Scientist: The surface this binder covers is one face of a helix, with the strand and loop beside it, on a DUF2487 family protein from Bacillaceae.

The target sequence is: MRWVAADVEMFQKAAEYVDTVIVPLLPVSFDAEMKQHASMAEFTGLLTTQLEKQFRGRIFLFPGFVYMKDEVDSLIALNHWENTLLEKQFHHIFYVTSDSSWRQREKDLKGNVLWIPSLSLDQMQDEQKRTIVEEQVKQLLPLFIELWNEK

The starting minibinder, 65 residues long, is: MEPTPEQRRVLDALKEAYAQDGRALKEAREAGASKETIRKAKKSLWASYYALSAYWQEVVEKNNQ

This is the structural model for those sequences.
């Protein structure tokens, strides 16, 4: 399930078995780290798109949670998203990010933080990007499935 | 993009360690192991995943330059 109107309509009608949501966590800055954060967003976007394709019909890929890197309120805002999602049918929340700061804040979240270091994709052809991201998802699958089985 | 023979040897070792950790956790759950045993097996699985993923990304970056 993607965050597009057609998929949302299908979800609302007959997707009771969709109990898992992916929330990309995307830092933004307007400083020396700006290029790095844009690279993280590209990598995380491709990774989560491929992860949703792998589990088509079982996972809802939510819109990315975007925050300013130094924003003190980002955890509070994310907790609000988390509580809202858990009040629905979602039993599993996966936060996917290349921002390592969320590894230290995982204890303050109910969902699982999947920290994946970003690859620099800016000098690769689109076919290379696809192949690399597919392999990264393939490596992640055993761990991802394990976290699903924790219920 | 193709790993060198040495890179392949390291990747294969890391993949085997990761696969072994996956099997160990599955077996512990099927045997009804204690919560502490399950927790340790999960921690090992996370560690072997990150070891594999980090090395694979290093190979990708090195061989694309």
């Amino acid at each position: 399930m993607r965050w597009v109107a057609a998929d949302v309509e299908m979800f609302q009608k007959a997707a009771e078995y969709v109990d898992t949501v992916i929330v990309p966590l995307l830092p933004v800055s307007f400083d020396a780290e700006m290029k790095q954060h844009a690279s993280m967003a590209e990598f995380t976007g491709l990774l989560t798109t491929q992860l949703e394709k792998q589990f088509r019909g079982r996972i809802f890929l939510f819109p990315g949670f975007v925050y300013m890197k130094d924003e003190v309120d980002s955890l509070i805002a994310l907790n609000h998203w988390e509580n809202t999602l858990l009040e629905k049918q979602f039993h599993h929340i996966f936060y996917v990010t290349s921002d390592s700061s969320w590894r230290q804040r995982e204890k303050d979240l109910k969902g699982n933080v999947l920290w994946i270091p970003s690859l620099s994709l800016d000098q690769m052809q689109d076919e290379q990007k696809r192949t690399i991201v597919e392999e990264q998802v393939k490596q992640l699958l055993p761990l991802f499935i394990e976290l699903w089985n924790e219920k | 993009m193709e790993p060198t023979p040495e890179q392949r040897r390291v990747l294969d070792a890391l993949k085997e360690a990761y696969a072994q950790d996956g099997r160990a956790l599955k077996e512990a759950r099927e045997a009804g192991a204690s919560k502490e045993t399950i927790r340790k097996a999960k921690k090992s699985l996370w560690a072997s995943y990150y070891a594999l993923s980090a090395y694979w990304q290093e190979v990708v970056e090195k061989n694309n330059q």

How do they meet?

Colleague: Every structure and outcome here is a model's prediction, untested by any assay. Binder helix 2 lies across the target's hydrophobic Ile116, Leu140 and Leu143 and reaches its loop at Pro117 and Leu119. Helix 1 adds contacts around target Pro142 and Glu146. Residues numbered above 100 always belong to the target, and all substitutions are in the binder. Each trial is compared with the template, the best design so far.

Scientist: What does p.Trp56Met + p.Val60Glu do in helix 2?

Colleague: It scores far below the template. Trp56 spans target Leu119, Ile132, Glu135, Gln136 and Gln139, and Val60 touches Ile132. The variant cannot be placed reliably, perhaps because it removes a broad ring and brings a charge near hydrophobic surface.

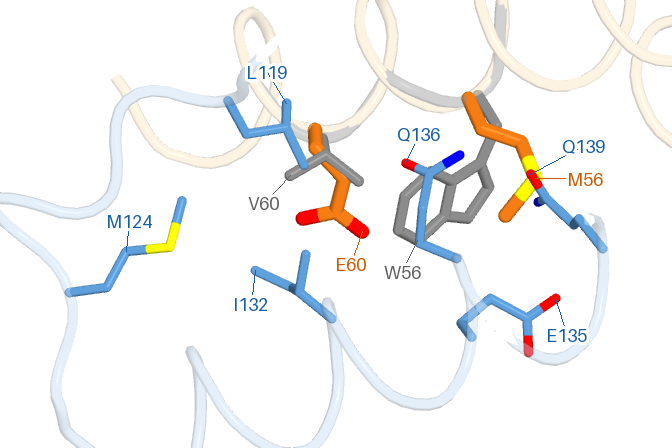
The p.Trp56Met + p.Val60Glu variant is laid onto the earlier pose near target Leu119, Ile132 and Gln139, with old side chains gray, new ones orange and target residues blue. Only one of the repeated predictions is pictured each time, with dashes for its possible hydrogen bonds; only those that persist from model to model count as bonds in the text.

Scientist: And p.Tyr18Ile + p.Val60Tyr?

Colleague: The predicted effect is strongly negative. Tyr18, in helix 1, hydrogen-bonds to the target backbone at Gln139 and Leu143, which an isoleucine side chain cannot do. Tyrosine at 60 may also crowd Ile132, but no dependable pose emerges to show it.

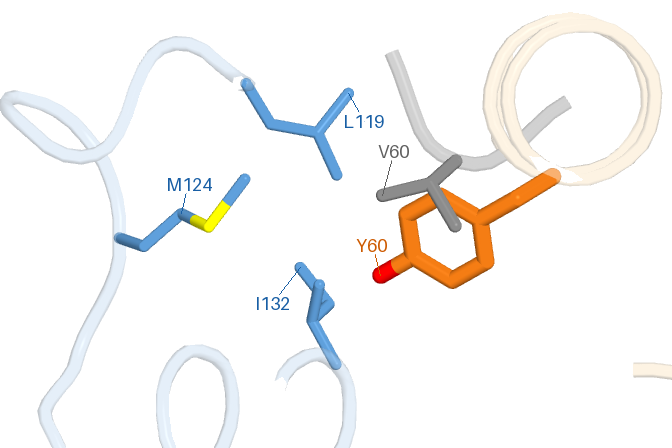
Substitution p.Val60Tyr is shown beside target Leu119, Met124 and Ile132.

Scientist: What about p.Trp56Gln + p.Gln57Arg?

Colleague: It is predicted to bind far worse. Binder Gln57 hydrogen-bonds to Gln136 and the backbone of Pro117. Arginine may be too long for that spot, and the ring at 56 goes too. The variant's placement is uncertain, so neither can be singled out.

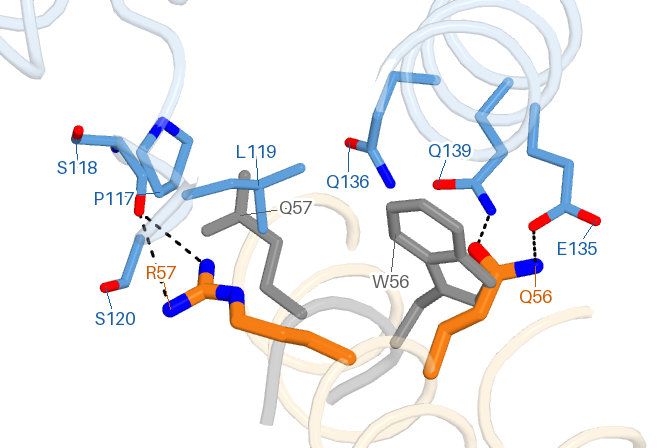
Substitutions p.Trp56Gln + p.Gln57Arg appear with target Pro117, Leu119, Gln136 and Gln139.

Scientist: How does p.Tyr18Leu fare alone?

Colleague: It is inferior by the score. Leucine still touches target Pro142 but loses the backbone hydrogen bonds, suggesting that tyrosine's reach and hydroxyl matter beyond simple packing.

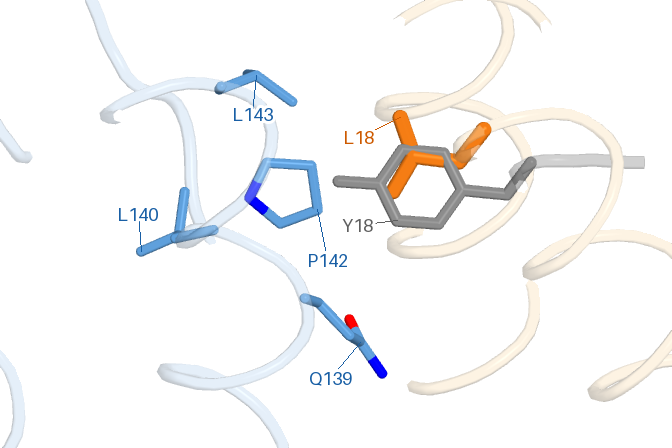
Substitution p.Tyr18Leu is shown with target Gln139, Pro142 and Leu143.

Scientist: What happens with p.Trp56Tyr + p.Gln57Asn?

Colleague: It scores about level, so the template stays. Tyr56 still lies against Glu135, Gln136 and Gln139. Asn57 keeps glutamine's hydrogen bonds and also bonds to the Ser118 backbone. A polar aromatic and an amide apparently preserve what this region needs.

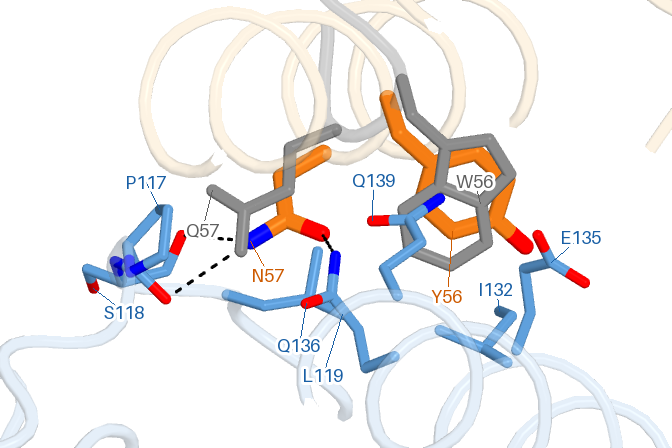
Substitutions p.Trp56Tyr + p.Gln57Asn appear beside target Pro117, Ser118, Glu135 and Gln136.

Scientist: And p.Ser53Gly, in the middle of helix 2?

Colleague: That scores far below the template. The hydroxyl that bonds to target Gln136 is gone, and no reliable complex is predicted. Glycine's flexibility may also destabilize the helix.

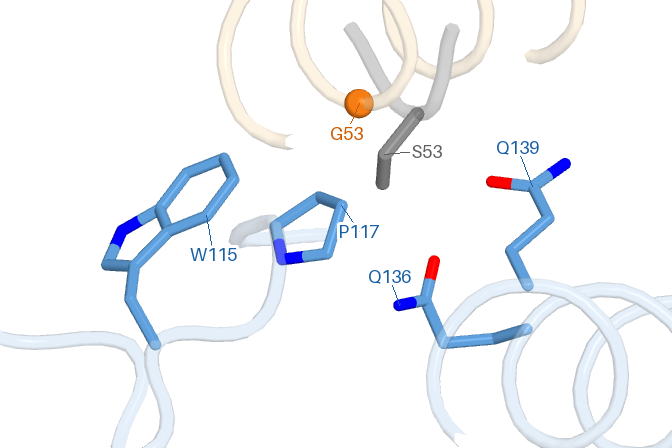
Substitution p.Ser53Gly is shown near target Pro117, Gln136 and Gln139.

Scientist: What does p.Arg29Tyr do in helix 1?

Colleague: The predicted effect is negative. Arg29 forms a salt bridge with target Glu146, whereas tyrosine touches and hydrogen-bonds to Glu150. A positive charge probably suits this acidic patch better.

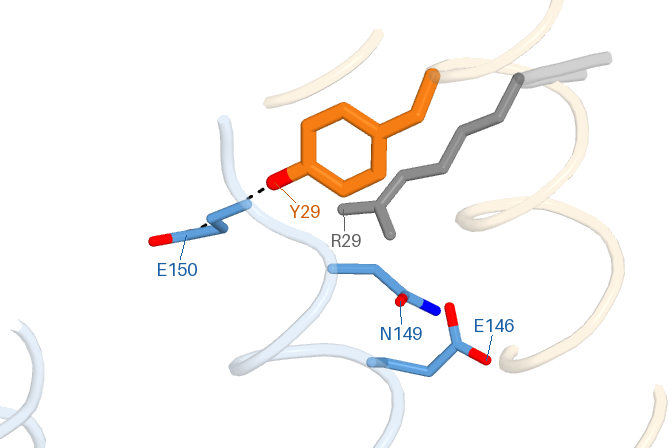
Substitution p.Arg29Tyr appears with target Glu146, Asn149 and Glu150.

Scientist: How about p.Leu25Phe + p.Tyr49Phe?

Colleague: It scores above the template, and both substitutions carry forward. Phe25 extends leucine's contact with Glu146 to Glu150, and nearby Arg29 gains contacts with Asn149 and Glu150. Phe49 keeps tyrosine's partners, Ile116, Gln139, Leu140 and Leu143. The new contacts cluster around position 25, though this trial cannot divide the credit.

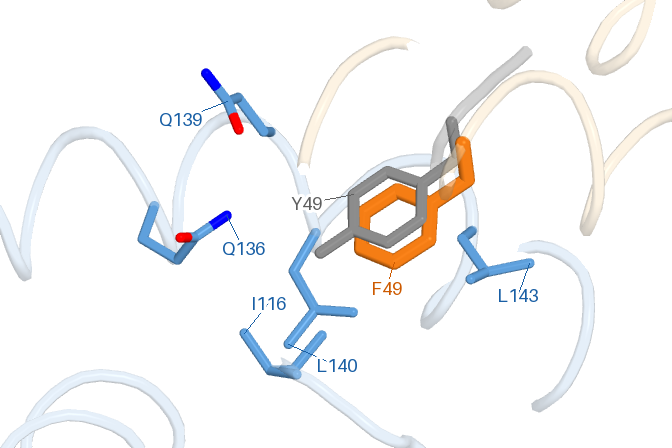
Substitution p.Tyr49Phe is shown among target Ile116, Gln139, Leu140 and Leu143.

Scientist: From there, what about p.Phe25Trp + p.Gln57Thr?

Colleague: It is far inferior by the score. Trp25 adds contact with Leu147, but Thr57, while still touching the target loop, loses the hydrogen bonds to Pro117 and Gln136. Threonine may be too short to make them, and tryptophan's bulk could carry its own cost.

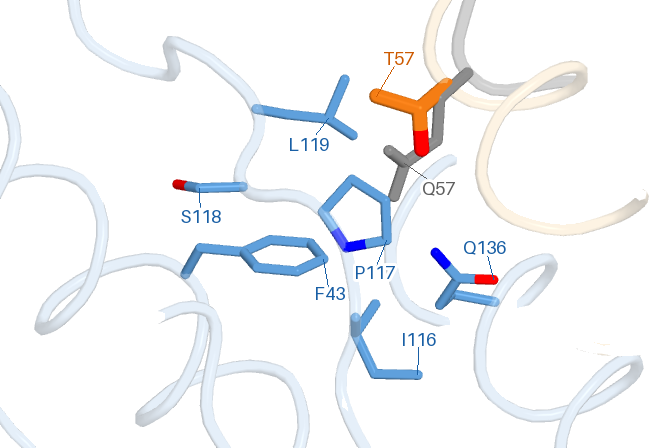
Substitution p.Gln57Thr appears beside target Pro117, Leu119 and Gln136.

Scientist: And p.Phe25Ile + p.Lys26Glu?

Colleague: That variant is predicted to bind worse. Ile25 no longer reaches Glu150, Glu26 gives up lysine's contact with Glu146, and Arg29 loses Asn149 and Glu150. Reduced packing and an acid placed near target acids are both plausible causes.

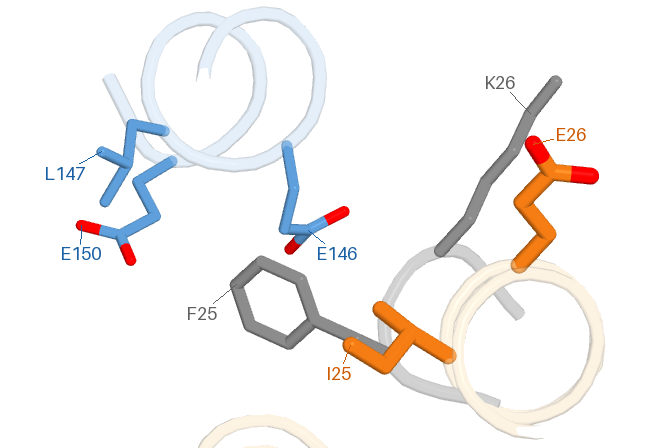
Substitutions p.Phe25Ile + p.Lys26Glu are shown with target Glu146, Leu147 and Glu150.

Scientist: What does p.Gln57Val do by itself?

Colleague: It scores below the template. Valine rests against Pro117 and Leu119 but makes none of glutamine's hydrogen bonds. With the substitution isolated, the inference is firmer that packing alone does not replace the amide.

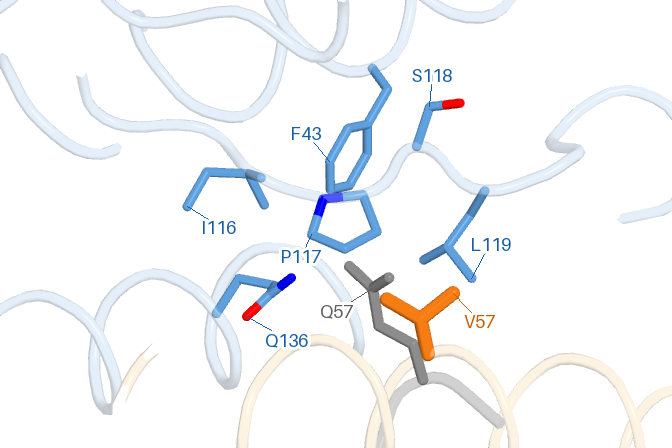
Substitution p.Gln57Val appears near target Pro117, Leu119 and Gln136.

Scientist: What about p.Trp46Val + p.Ala54Glu, both in helix 2?

Colleague: The predicted effect is positive, and this becomes the template. Trp46 lies against Leu114, Leu143 and Leu147, whereas valine only grazes Leu143. Ala54 has no steady partner, but glutamate forms a salt bridge with Arg103 and leans on Trp115. Binder Lys42 also gains Asn112 and Leu147. These additions may outweigh the lost packing, or removing the large ring may itself help.

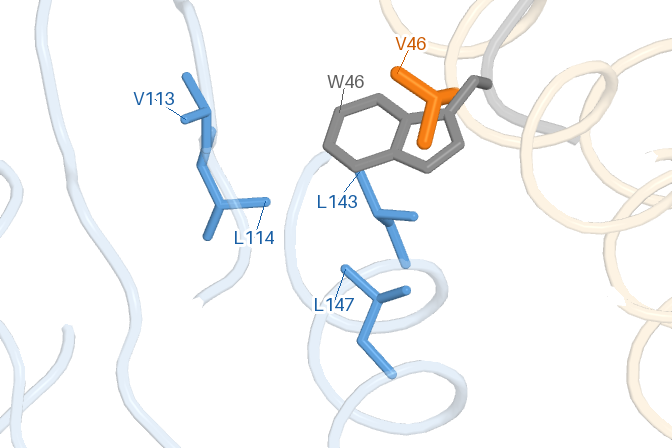
Substitution p.Trp46Val is shown with target Leu114, Leu143 and Leu147.

Scientist: And p.Arg29Phe + p.Glu54Pro?

Colleague: Predicted binding is much worse. Phe29 still touches Asn149 and Glu150, and Pro54 meets Pro117, but the salt bridges to Glu146 and Arg103 disappear. Proline probably also distorts helix 2, since it lacks the backbone hydrogen that a helix uses for bonding.

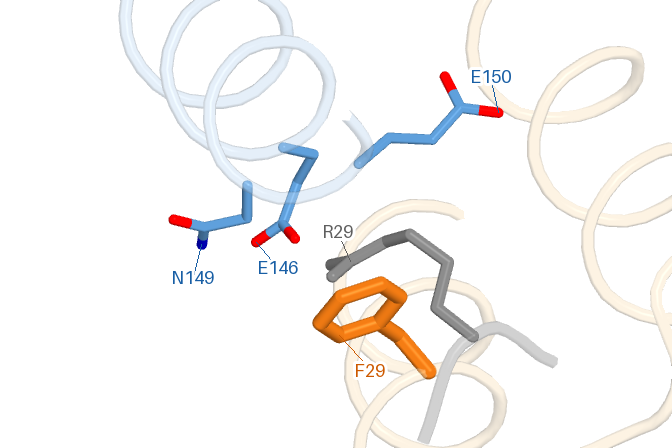
Substitution p.Arg29Phe appears beside target Glu146, Asn149 and Glu150.

Scientist: How does p.Leu45Met fare?

Colleague: It is superior by the score and joins the template. At this stage Leu45, in helix 2, touches only Leu143, while methionine also reaches Pro142 and Glu146. Its longer, flexible chain seems to follow the target helix more closely.

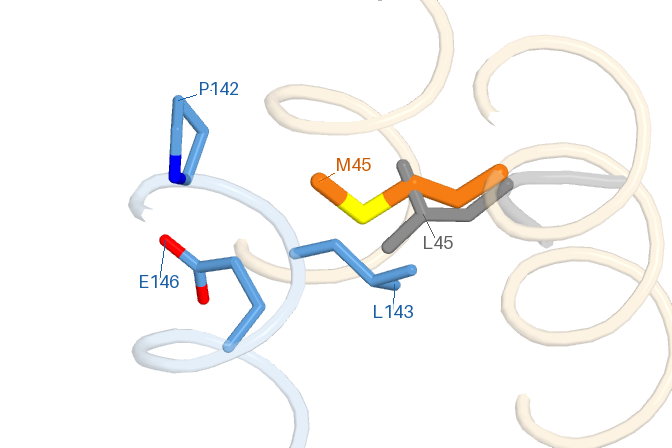
Substitution p.Leu45Met is shown against target Pro142, Leu143 and Glu146.

Scientist: What happens with p.Ser53Thr + p.Glu61Gln?

Colleague: The predicted effect is roughly neutral, and neither is kept. Thr53 hydrogen-bonds to Gln139 instead of Gln136. Gln61 stays on Leu119 but loses the bonds to Ser120. The bridge from binder Glu54 to Arg103 also goes, so these particular polar contacts look replaceable, perhaps offset by new bonds from Tyr50 to Trp115 and Gln57 to Gln136.

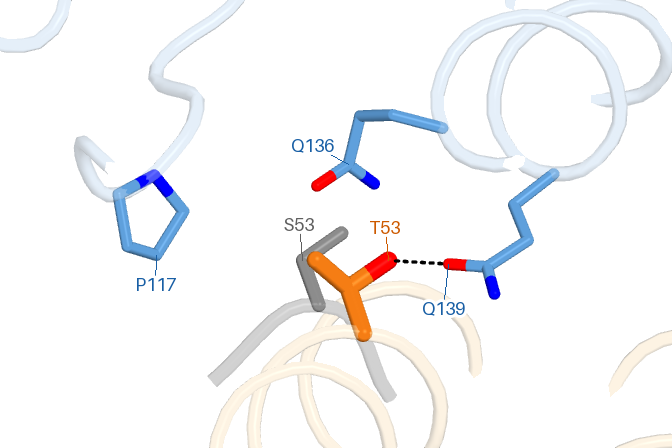
Substitution p.Ser53Thr appears with target Pro117, Gln136 and Gln139.

Scientist: And p.Phe25Asn?

Colleague: It scores below the template. Phenylalanine covers Glu146, Leu147 and Glu150, whereas asparagine just hydrogen-bonds to Glu146, and binder Lys42 loses its salt bridge to Glu150. Even this acidic surface appears to reward a ring, presumably because glutamates offer nonpolar stems as well as charged tips.

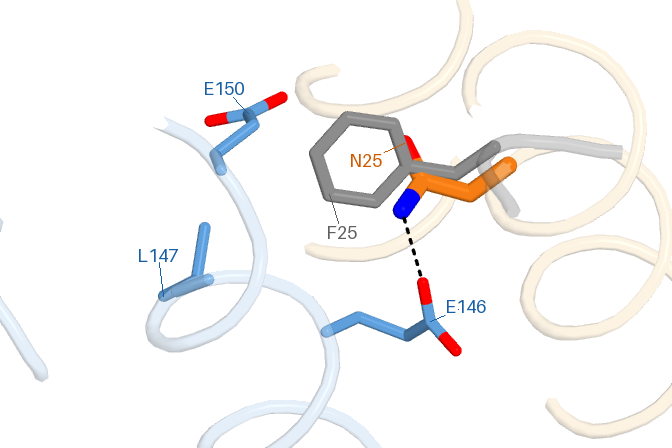
Substitution p.Phe25Asn is shown beside target Glu146, Leu147 and Glu150.

Scientist: What does p.Leu52Ile + p.Trp56Phe do?

Colleague: It has a large negative predicted effect. Ile52 almost loses leucine's contact with Gln139, and Phe56 touches Gln136 instead of Glu135 and Gln139. Both thus withdraw from target Gln139, which may explain why such conservative substitutions together cost so much.

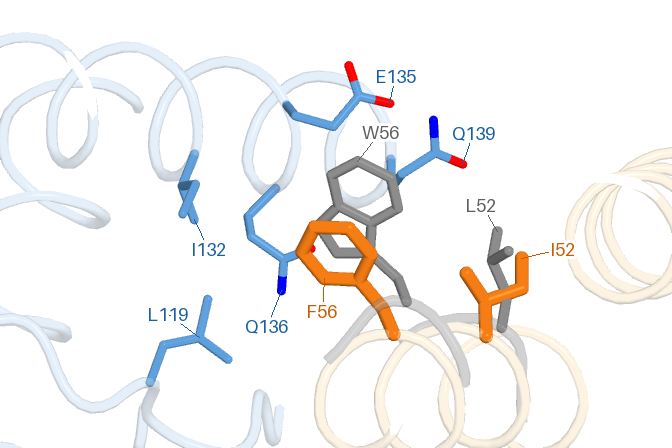
Substitutions p.Leu52Ile + p.Trp56Phe appear near target Glu135, Gln136 and Gln139.

Scientist: How about p.Glu54Ala + p.Gln57Phe?

Colleague: By the score, it is inferior. Ala54 loses Arg103 and Trp115. Phe57 spreads onto target Phe43, Ile116 and Gln136 but cannot hydrogen-bond to the Pro117 backbone. The wider packing apparently fails to repay what the pair gives up.

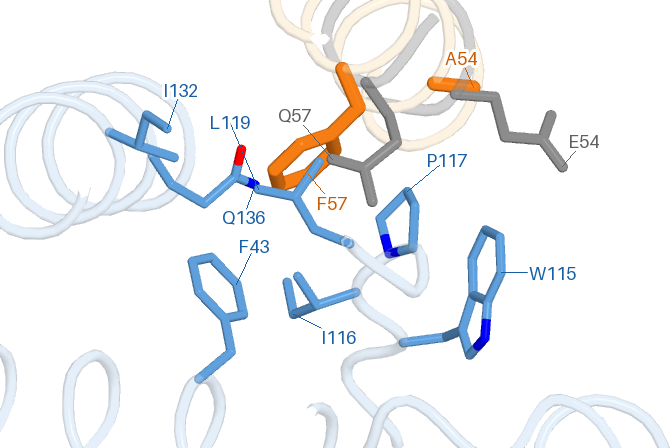
Substitutions p.Glu54Ala + p.Gln57Phe are shown with target Phe43, Trp115, Pro117 and Gln136.

Scientist: And p.Phe49Tyr + p.Trp56Tyr?

Colleague: It is predicted to bind about equally well, so the template stands. Tyr49 trades contact with Ile116 for a hydrogen bond to the Trp115 backbone. Tyr56 keeps Glu135 and Gln139 and adds Gln136. Both positions seem to tolerate tyrosine.

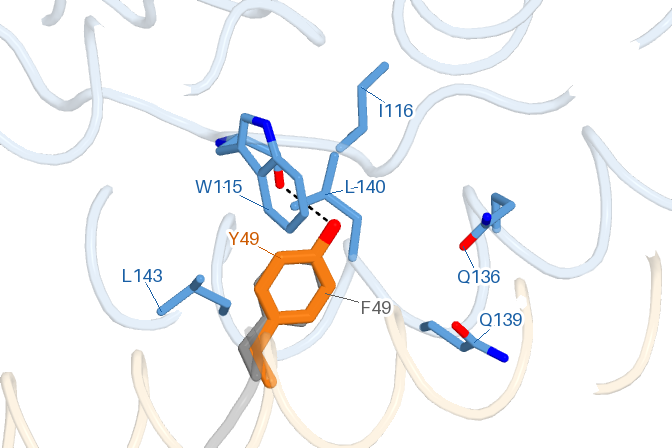
Substitution p.Phe49Tyr appears among target Trp115, Ile116, Leu140 and Leu143.

Scientist: Which design ranks highest overall?

Colleague: The one carrying p.Leu25Phe + p.Leu45Met + p.Trp46Val + p.Tyr49Phe + p.Ala54Glu. It scores far above the start, and its interface is predicted with confidence.

Its sequence is: MEPTPEQRRVLDALKEAYAQDGRAFKEAREAGASKETIRKAKKSMVASFYALSEYWQEVVEKNNQ

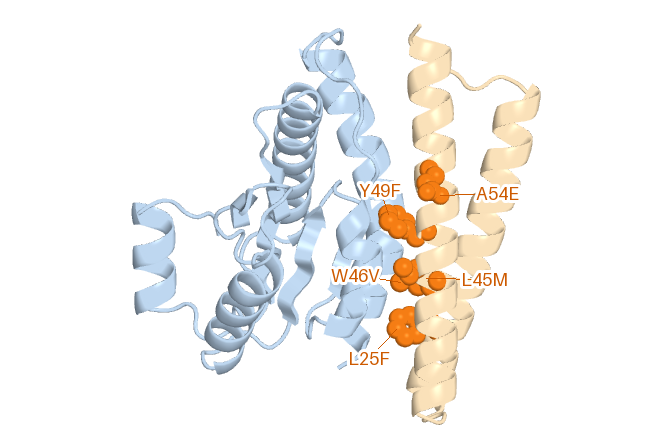
The whole final complex shows the target in pale blue and the binder in pale orange, with side chains that differ from the start as orange spheres.

Scientist: So what does this target want from a binder?

Colleague: On binder helix 1, the predictions favor Tyr18 bonding to the target backbone, a phenyl ring at 25, and positively charged Arg29 beside Glu146. On helix 2, they favor flexible, hydrophobic Met45 and phenylalanine or tyrosine at 49, both over Leu143. Farther along, they favor a small hydroxyl side chain at 53, Leu52 with tryptophan or tyrosine at 56 against Gln139, and an amide at 57 for the Pro117 backbone. Val46 and Glu54 are favored as a pair.

They argue against glycine at 53, aliphatic residues at 18, and losing the ring at 25, the charge at 29 or the amide at 57. Proline at 54, glutamate at 26, and charge or bulk in place of Val60 also look best avoided, though that evidence comes only from paired substitutions.